Redesigning an antibody against a bacterial ferredoxin subunit

The target was the ferredoxin subunit of a non-heme iron oxygenase from an Acidobacteriota bacterium: MPFVPALPLSALPEGERVGIRLGGHEIVLFRVDGRIHAFEDRCPHLGARLSEVGHVRAGTVICVLHCAKFDLETGRVLAIPAEEDLVRFATRVVGGTIEVELGD

The starting binder was an antibody Fv, made of heavy and light variable domains: VH: EVQLVESGGGLVQPGGSLRLSCAASGFTDDIYFIHWVRQAPGKGLEWVASILTDRGITSYADSVKGRFTISADTSKNTAYLQMNSLRAEDTAVYYCARLVLFELEDHVSPALAYWGQGTLVTVSS VL: DIQMTQSPSSLSASVGDRVTITCRASQSIYYFLAWYQQKPGSAPSLLIYSYSTLQSGVPSRFSGSRSGTDFTLTISSLQPEDFATYYCQQSRNALLLTFGQGTKVEIK

Co-folded model of the target and the binder:
Amino acid sequence: MPFVPALPLSALPEGERVGIRLGGHEIVLFRVDGRIHAFEDRCPHLGARLSEVGHVRAGTVICVLHCAKFDLETGRVLAIPAEEDLVRFATRVVGGTIEVELGD
Amino acid sequence: EVQLVESGGGLVQPGGSLRLSCAASGFTDDIYFIHWVRQAPGKGLEWVASILTDRGITSYADSVKGRFTISADTSKNTAYLQMNSLRAEDTAVYYCARLVLFELEDHVSPALAYWGQGTLVTVSS
Amino acid sequence: DIQMTQSPSSLSASVGDRVTITCRASQSIYYFLAWYQQKPGSAPSLLIYSYSTLQSGVPSRFSGSRSGTDFTLTISSLQPEDFATYYCQQSRNALLLTFGQGTKVEIK
Repeated sequence: MPFVPALPLSALPEGERVGIRLGGHEIVLFRVDGRIHAFEDRCPHLGARLSEVGHVRAGTVICVLHCAKFDLETGRVLAIPAEEDLVRFATRVVGGTIEVELGD
Repeated sequence: EVQLVESGGGLVQPGGSLRLSCAASGFTDDIYFIHWVRQAPGKGLEWVASILTDRGITSYADSVKGRFTISADTSKNTAYLQMNSLRAEDTAVYYCARLVLFELEDHVSPALAYWGQGTLVTVSS
Repeated sequence: DIQMTQSPSSLSASVGDRVTITCRASQSIYYFLAWYQQKPGSAPSLLIYSYSTLQSGVPSRFSGSRSGTDFTLTISSLQPEDFATYYCQQSRNALLLTFGQGTKVEIK
């Protein structure tokens, strides 16, 4: 269970996103309705960085550059022409710190 | 009422500079795309530049790259096009337009849903 | 860069005629195509997005279709207010757009 400290919760305001490098992964964190969602920062469609162009809207993540759409909870692809799911990481908050479970 | 209003067009000599403004009103969305599209007299539409206002991400047509700079001041709901090193071929009506992401059942589709009235730029000796 | 080849460059038609205008993309743009109408002295207005979805307020005589990289705008029965110039536009990347050259629809 390799939960790794990522970021103080206070450093990610509600409704915001941030890209981080953690354990050899490039990760985007979203804070939505008090919950933390973590994915690989690179969109599988055309490689755009979701920390830059990823917007959350009604329970979805949209890469607004190429109009790729994914489920916020699961990372599952929801819109053509994207064909691959986002890589999702589990998260928790411990002692005011966001932690991410890397699958190593 | 949703509006986009361009201003700042005029007559300028080759090599000169102008700054165009695009003032937006009546929009409720915080994150948006602004595009500049120009039309030379008697010619078709040519995309010029765009900005995504959230992170200030910009893109430029090759014909203007290095000479034009798009920017936005979100506190004023205004986008700008700084045009330097102007050439005769830059003579056109310049429109600003707002790109909307239309969400459909199984996809998202962008389109220029809102347009201003245009402002004329004339580059002539 | 994605090129949009629009044809014809102009056409003459009568009220009531069926009119078709085509655009070909130089590479796949999926459904990322919009059609615009421009009347003389006015800004363009959005007609169709996602190659076939009508913008609000657009009459049902307008329709759009796609076959691969070939896109078609059809006006089933031309009306006096439809004499205008029509443009296709690709938006595969929302920050990098390309317009077709335009098709002027004139009174015969």

Numbering runs sequentially along each chain. Binder residues are labelled heavy or light, and all others belong to the target. Every structure and binding effect described here came from computation, not experiment.

The site centred on a target loop containing V64 and L65, with C67 just beyond. Heavy F33, L52 and L101 surrounded V64, light N93, A94 and L95 lay against L65, and heavy V108, heavy P110 and light F32 covered C67. To one side, CDR-L1 met the loop holding I80 and P81. To the other, the heavy chain reached a polar surface, where heavy D54 paired with R17 and heavy E103 with R57 and K69.

Each mutant was built on the best design so far, called the reference, and compared with it. The first reference was the starting Fv.

1. Heavy D106E, in CDR-H3, left predicted affinity about the same. The aspartate had only grazed L78, A79 and I80, and the longer glutamate did likewise. Heavy R55 gained a hydrogen bond to the R17 backbone, without evident benefit. The extra reach probably meant little because this stretch of the target offered an acid no charged partner. The swap was not kept.

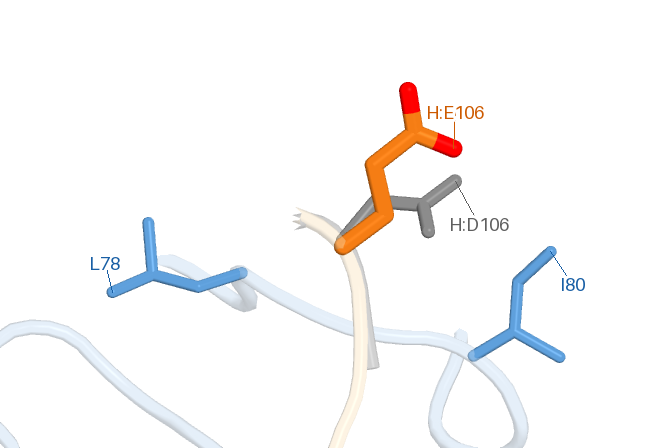
Heavy D106E beside target L78 and I80, with the old side chain in gray, the new one in orange and target residues in blue. Here and below, any dashes link polar atoms that lie close in one sampled model; the discussion ignores those that don't recur across predictions.

2. With heavy I31G, heavy F33Y and light N93G together, predicted affinity fell sharply, and the complex could not be modelled reliably. The original residues had rested on H55, on V64, and on L65 and H66, respectively. The glycines removed side chains and may have loosened their loops, while tyrosine brought a hydroxyl to a nonpolar contact. No single swap could be blamed.

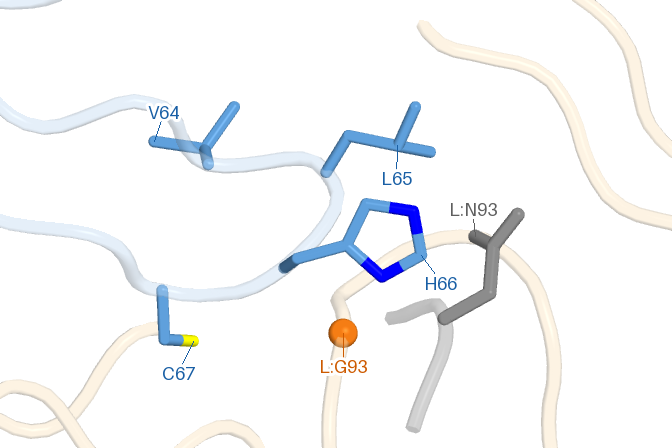
Light N93G near target V64, L65, H66 and C67.

3. Light A94I, in CDR-L3, made little difference to predicted affinity. Isoleucine preserved alanine's packing and backbone hydrogen bond with L65 and also reached V64. Elsewhere, heavy F33 met H55 and heavy R55 bonded to the R17 backbone. The position evidently had room for a larger side chain, but extra hydrocarbon earned nothing clear, and the reference stood.

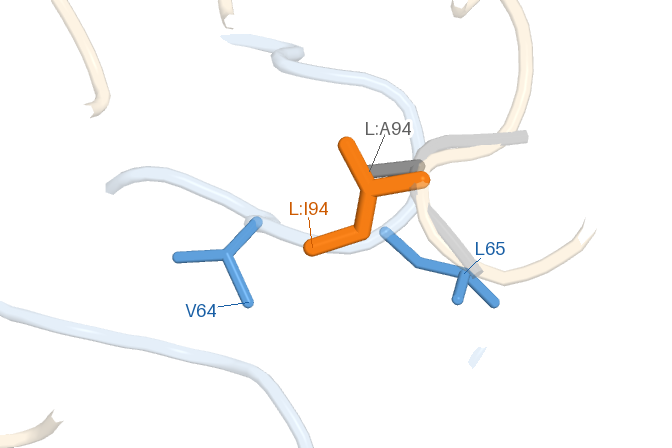
Light A94I next to target V64 and L65.

4. Combining heavy I31V, I57F and P110Y caused a large fall in predicted affinity. These positions had touched H55, E52 and C67, respectively, but the mutant had no dependable placement on the target. Trading a compact, rigid proline for tyrosine could have reshaped CDR-H3 or crowded C67, although either of the other swaps might have contributed.

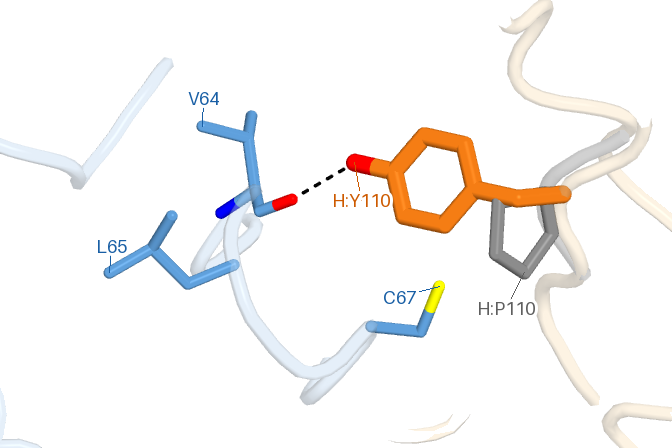
Heavy P110Y near target V64, L65 and C67.

5. After light N93V, predicted affinity held roughly steady. Asparagine had lain against both L65 and H66, whereas valine kept only H66. Since a nonpolar side chain served about as well, the amide was probably doing no essential work. The swap was not carried forward.

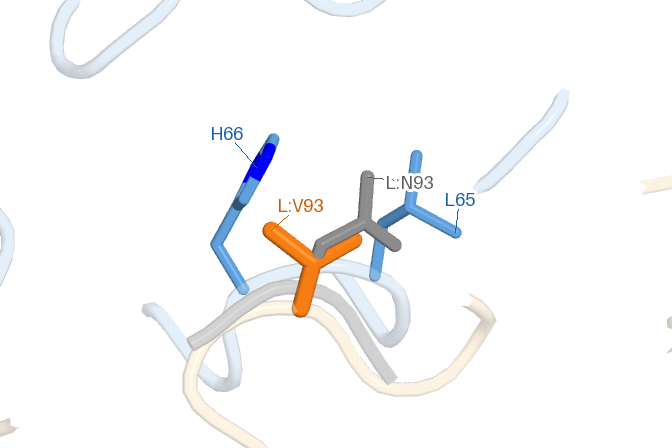
Light N93V beside target L65 and H66.

6. Light Y31I, in CDR-L1, also left predicted affinity essentially level. Tyrosine had packed against I80 and P81 and hydrogen-bonded to the I80 backbone, while isoleucine made no lasting contact. Light Y30 picked up I80, perhaps compensating, and light N93 lost H66. The tyrosine seemed to be worth less than its contacts suggested, though it stayed in the reference.

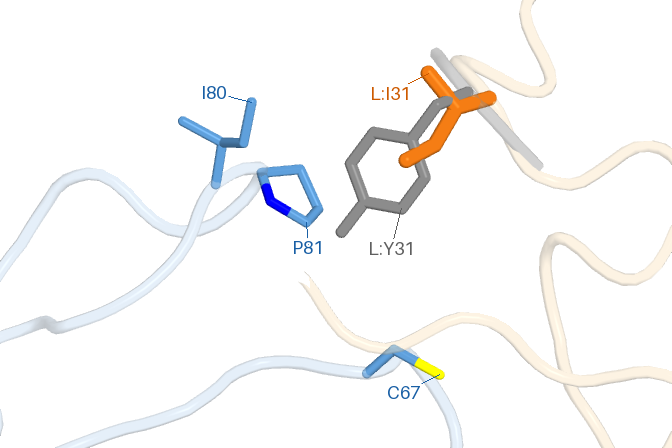
Light Y31I near target C67, I80 and P81.

7. Predicted affinity fell when heavy D54N, heavy R55Y and light A94S were combined. Neutral heavy N54 gave up the salt bridge to R17 and the hydrogen bond to H55. Heavy Y55 relieved a close approach of like charges, hydrogen-bonding to R17 and packing on it and E52. Light S94 added hydrogen bonds to the V64 and L65 backbone. Heavy I31 gained V64, and heavy I57 lost E52. The new contacts apparently did not repay the losses, but this mutant could not separate the causes.

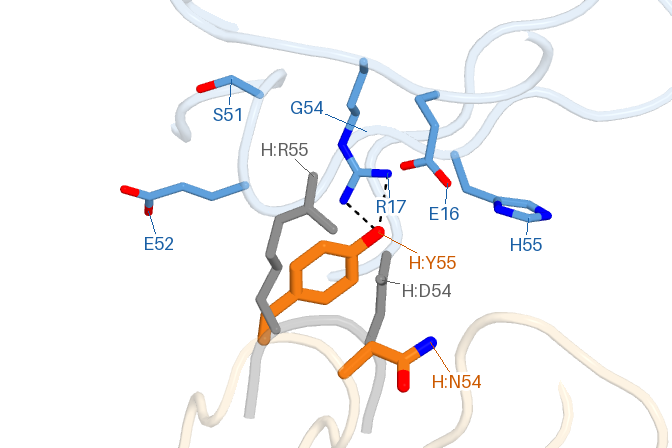
Heavy R55Y and D54N near target R17, E52 and H55.

8. Heavy D54R alone, in CDR-H2, sent predicted affinity steeply down, and no trustworthy bound structure emerged. Aspartate had complemented the positive R17 and bonded to H55. Arginine put a long, positive side chain in its place, next to heavy R55. Lost pairing, repulsion and crowding were all plausible costs of that reversal.

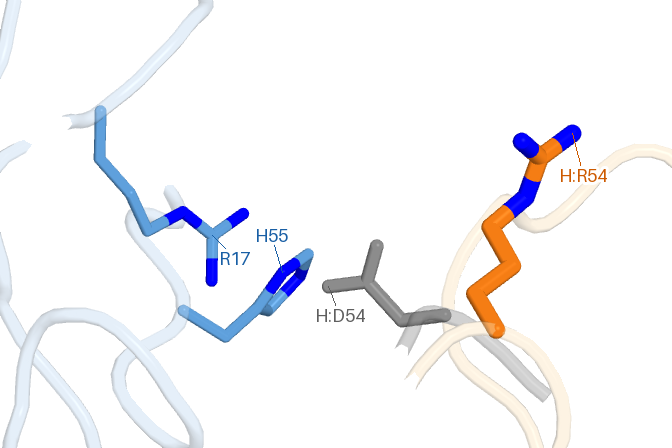
Heavy D54R beside target R17 and H55.

9. The mutant carrying heavy R55Q, I57H and L101Y showed a large fall in predicted affinity, with its binding arrangement left uncertain. Heavy R55 and I57 had both lain against E52, and heavy L101 against V64. A tyrosine may have been too bulky for the cluster around V64, but the simultaneous CDR-H2 swaps prevented a firm assignment.

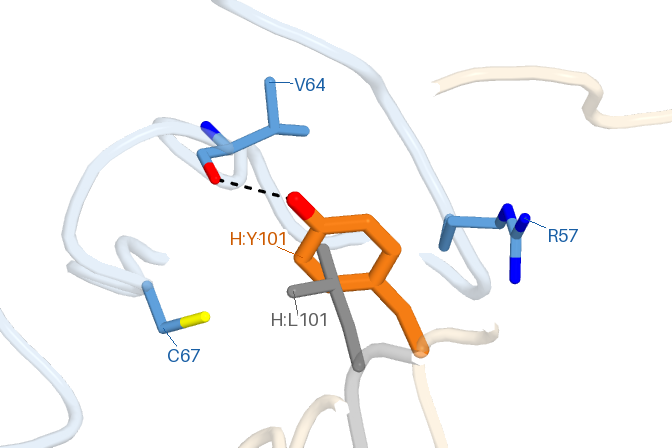
Heavy L101Y near target R57, V64 and C67.

10. Heavy I31F, heavy D54G and light F32T together lowered predicted affinity greatly. No reliable complex was available to inspect. The swaps put a larger ring beside H55, deleted the acid that had paired with R17, and removed the aromatic cover from C67 and P81. Any of these could have hurt.

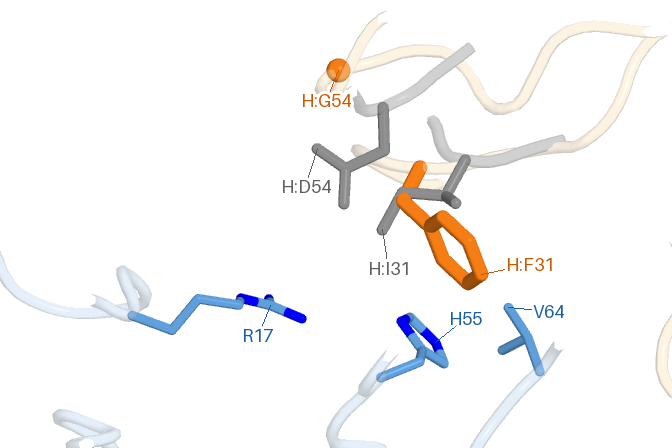
Heavy I31F and D54G near target R17, H55 and V64.

11. For heavy L52I with light Y31M and L95Y, predicted affinity again fell far, and the Fv could not be placed with confidence. The leucines had packed on V64 and L65, and light Y31 on I80 and P81. Because mutant 6 had tolerated losing that tyrosine, altered branching and bulk at the leucines were the likelier causes, though neither was tested alone.

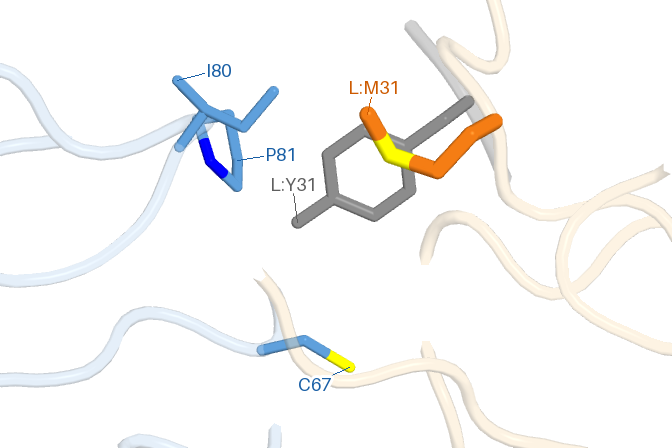
Light Y31M near target C67, I80 and P81.

12. Shortening a CDR-H3 side chain with heavy V108A made predicted affinity fall. Alanine still touched C67, as valine had, but presumably filled the space less well. Heavy D54 also lost its hydrogen bond to H55, suggesting a small shift across the interface. Keeping a contact did not guarantee keeping its value.

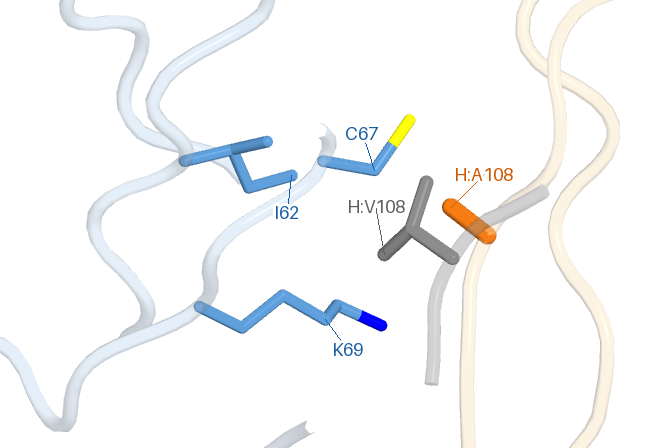
Heavy V108A beside target I62, C67 and K69.

13. Heavy I31L, in CDR-H1, scarcely moved predicted affinity. Isoleucine had leaned on H55, while leucine found no consistent partner, and heavy R55 gained the hydrogen bond to the R17 backbone. The original contact was probably a minor one. The reference remained unchanged.

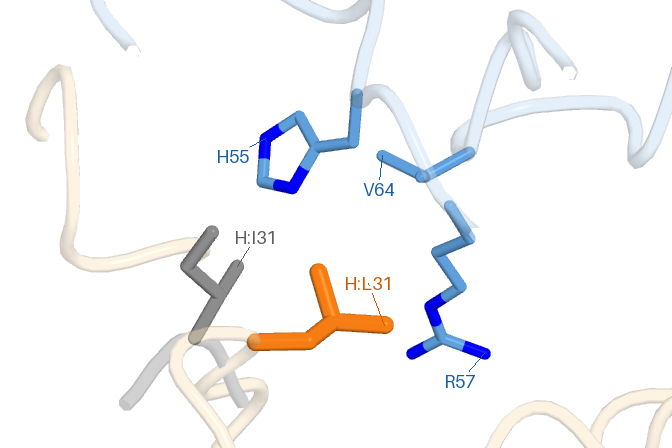
Heavy I31L near target H55, R57 and V64.

14. On its own, heavy R55Y reduced predicted affinity. Arginine had packed on E52 while sitting close to the like-charged R17. Tyrosine packed on R17, E52 and V53, but heavy I57 lost E52, as in mutant 7. A flexible, positive side chain may have suited the acidic E52 better than a rigid ring did. This swap could therefore have explained some or all of the fall in mutant 7.

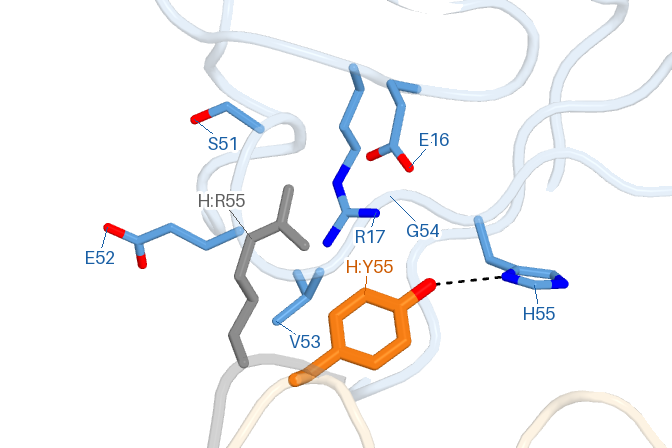
Heavy R55Y among target R17, E52, V53 and H55.

15. Light N93S produced no appreciable change in predicted affinity and was not retained. Serine only brushed L65 and H66, where asparagine had packed. Elsewhere, heavy D29 formed a salt bridge with R57 and heavy I31 reached V64. Together with the valine result, this suggested that light position 93 was fairly permissive.

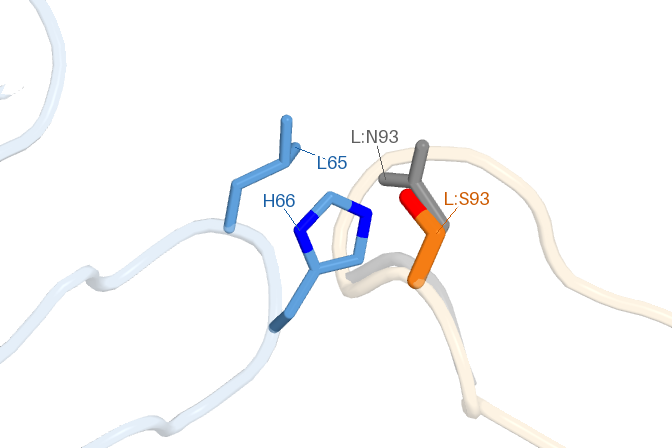
Light N93S beside target L65 and H66.

16. With heavy H107R, in CDR-H3, predicted affinity rose. Histidine had hardly reached A79 and I80, but arginine packed against I80, and neighbouring heavy V108 gained contact with K69. No new salt bridge appeared, so the benefit probably came from arginine's long aliphatic stem meeting a nonpolar surface and from better seating of the loop. This mutant became the reference.

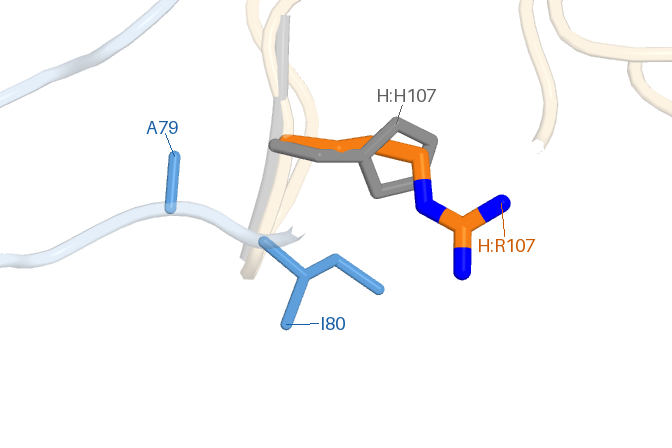
Heavy H107R beside target A79 and I80.

17. Light Y31H raised predicted affinity further. Histidine kept tyrosine's packing on I80 but gave up P81 and the hydrogen bond to the I80 backbone, so the contacts did not explain the rise. Perhaps a smaller ring fitted better now that heavy R107 also lay on I80, while retaining a contact that isoleucine had lacked. The new reference carried both swaps.

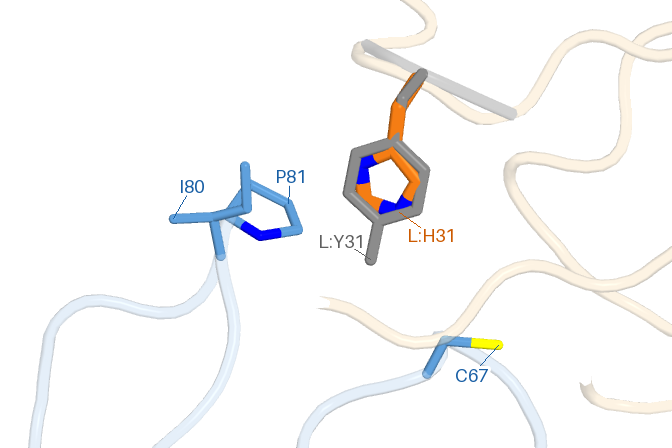
Light Y31H near target C67, I80 and P81.

18. Adding light Y30S, R92E and A94N brought a rise in predicted affinity. Light S30 still touched P81 despite its smaller size. Light E92 reversed a charge but stayed peripheral, skimming L46 as well as L65 and H66. Light N94 preserved the packing and backbone bond with L65 and added a hydrogen bond to the V64 backbone. That bond offered a plausible explanation, but the swaps were not separated, and serine had made a similar bond in mutant 7 without a net gain. All three were kept.

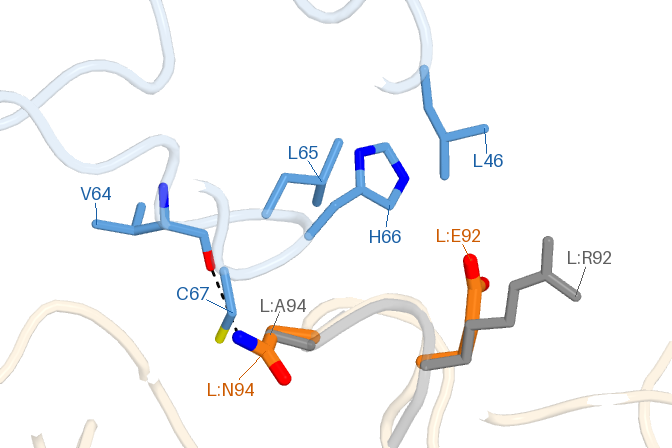
Light A94N and R92E near target L46, V64, L65 and H66.

Mutant 18 was the best design overall, with predicted affinity far above the start and a confidently modelled interface. It carried heavy H107R and light Y30S, Y31H, R92E and A94N: VH: EVQLVESGGGLVQPGGSLRLSCAASGFTDDIYFIHWVRQAPGKGLEWVASILTDRGITSYADSVKGRFTISADTSKNTAYLQMNSLRAEDTAVYYCARLVLFELEDRVSPALAYWGQGTLVTVSS VL: DIQMTQSPSSLSASVGDRVTITCRASQSISHFLAWYQQKPGSAPSLLIYSYSTLQSGVPSRFSGSRSGTDFTLTISSLQPEDFATYYCQQSENNLLLTFGQGTKVEIK

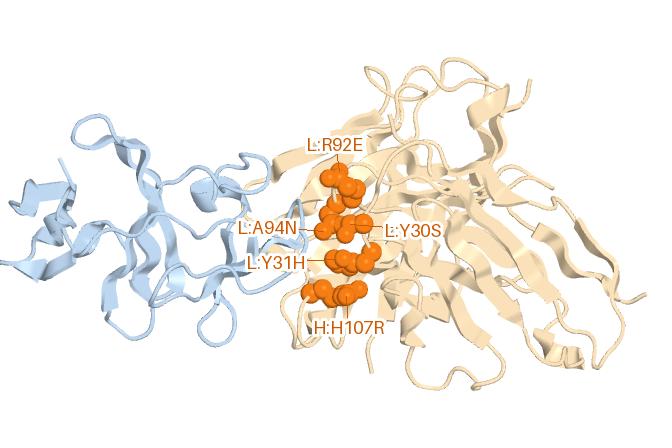
The whole final complex, with the target in pale blue, the binder in pale orange and side chains that differ from the start as orange spheres.

For this target, the predictions favored a nonpolar centre with matched charges beside it. In the final model, heavy Y32, F33, L52 and L101 enclosed V64, light L95 packed on L65, and heavy V108, heavy P110 and light F32 covered C67. Valine was preferred to alanine at heavy 108. Mutants altering the other central hydrophobic residues fared badly, although each carried several swaps.

On the polar flank, the predictions favored an acid at heavy 54 facing R17, and arginine over tyrosine at heavy 55 beside E52. Heavy E103 paired with R57 and K69 in the final model as at the start, but was never varied. Around I80, they favored a long side chain at heavy 107 and a compact ring at light 31. The best design also used the backbone of V64 and L65, through an asparagine at light 94. Heavy 31, heavy 106 and light 93 tolerated the single swaps tried.

The clearest things to avoid, by these predictions, were a positive charge at heavy 54, a tyrosine at heavy 55 and a smaller side chain at heavy 108, with added bulk around V64, L65 and C67 a less certain risk.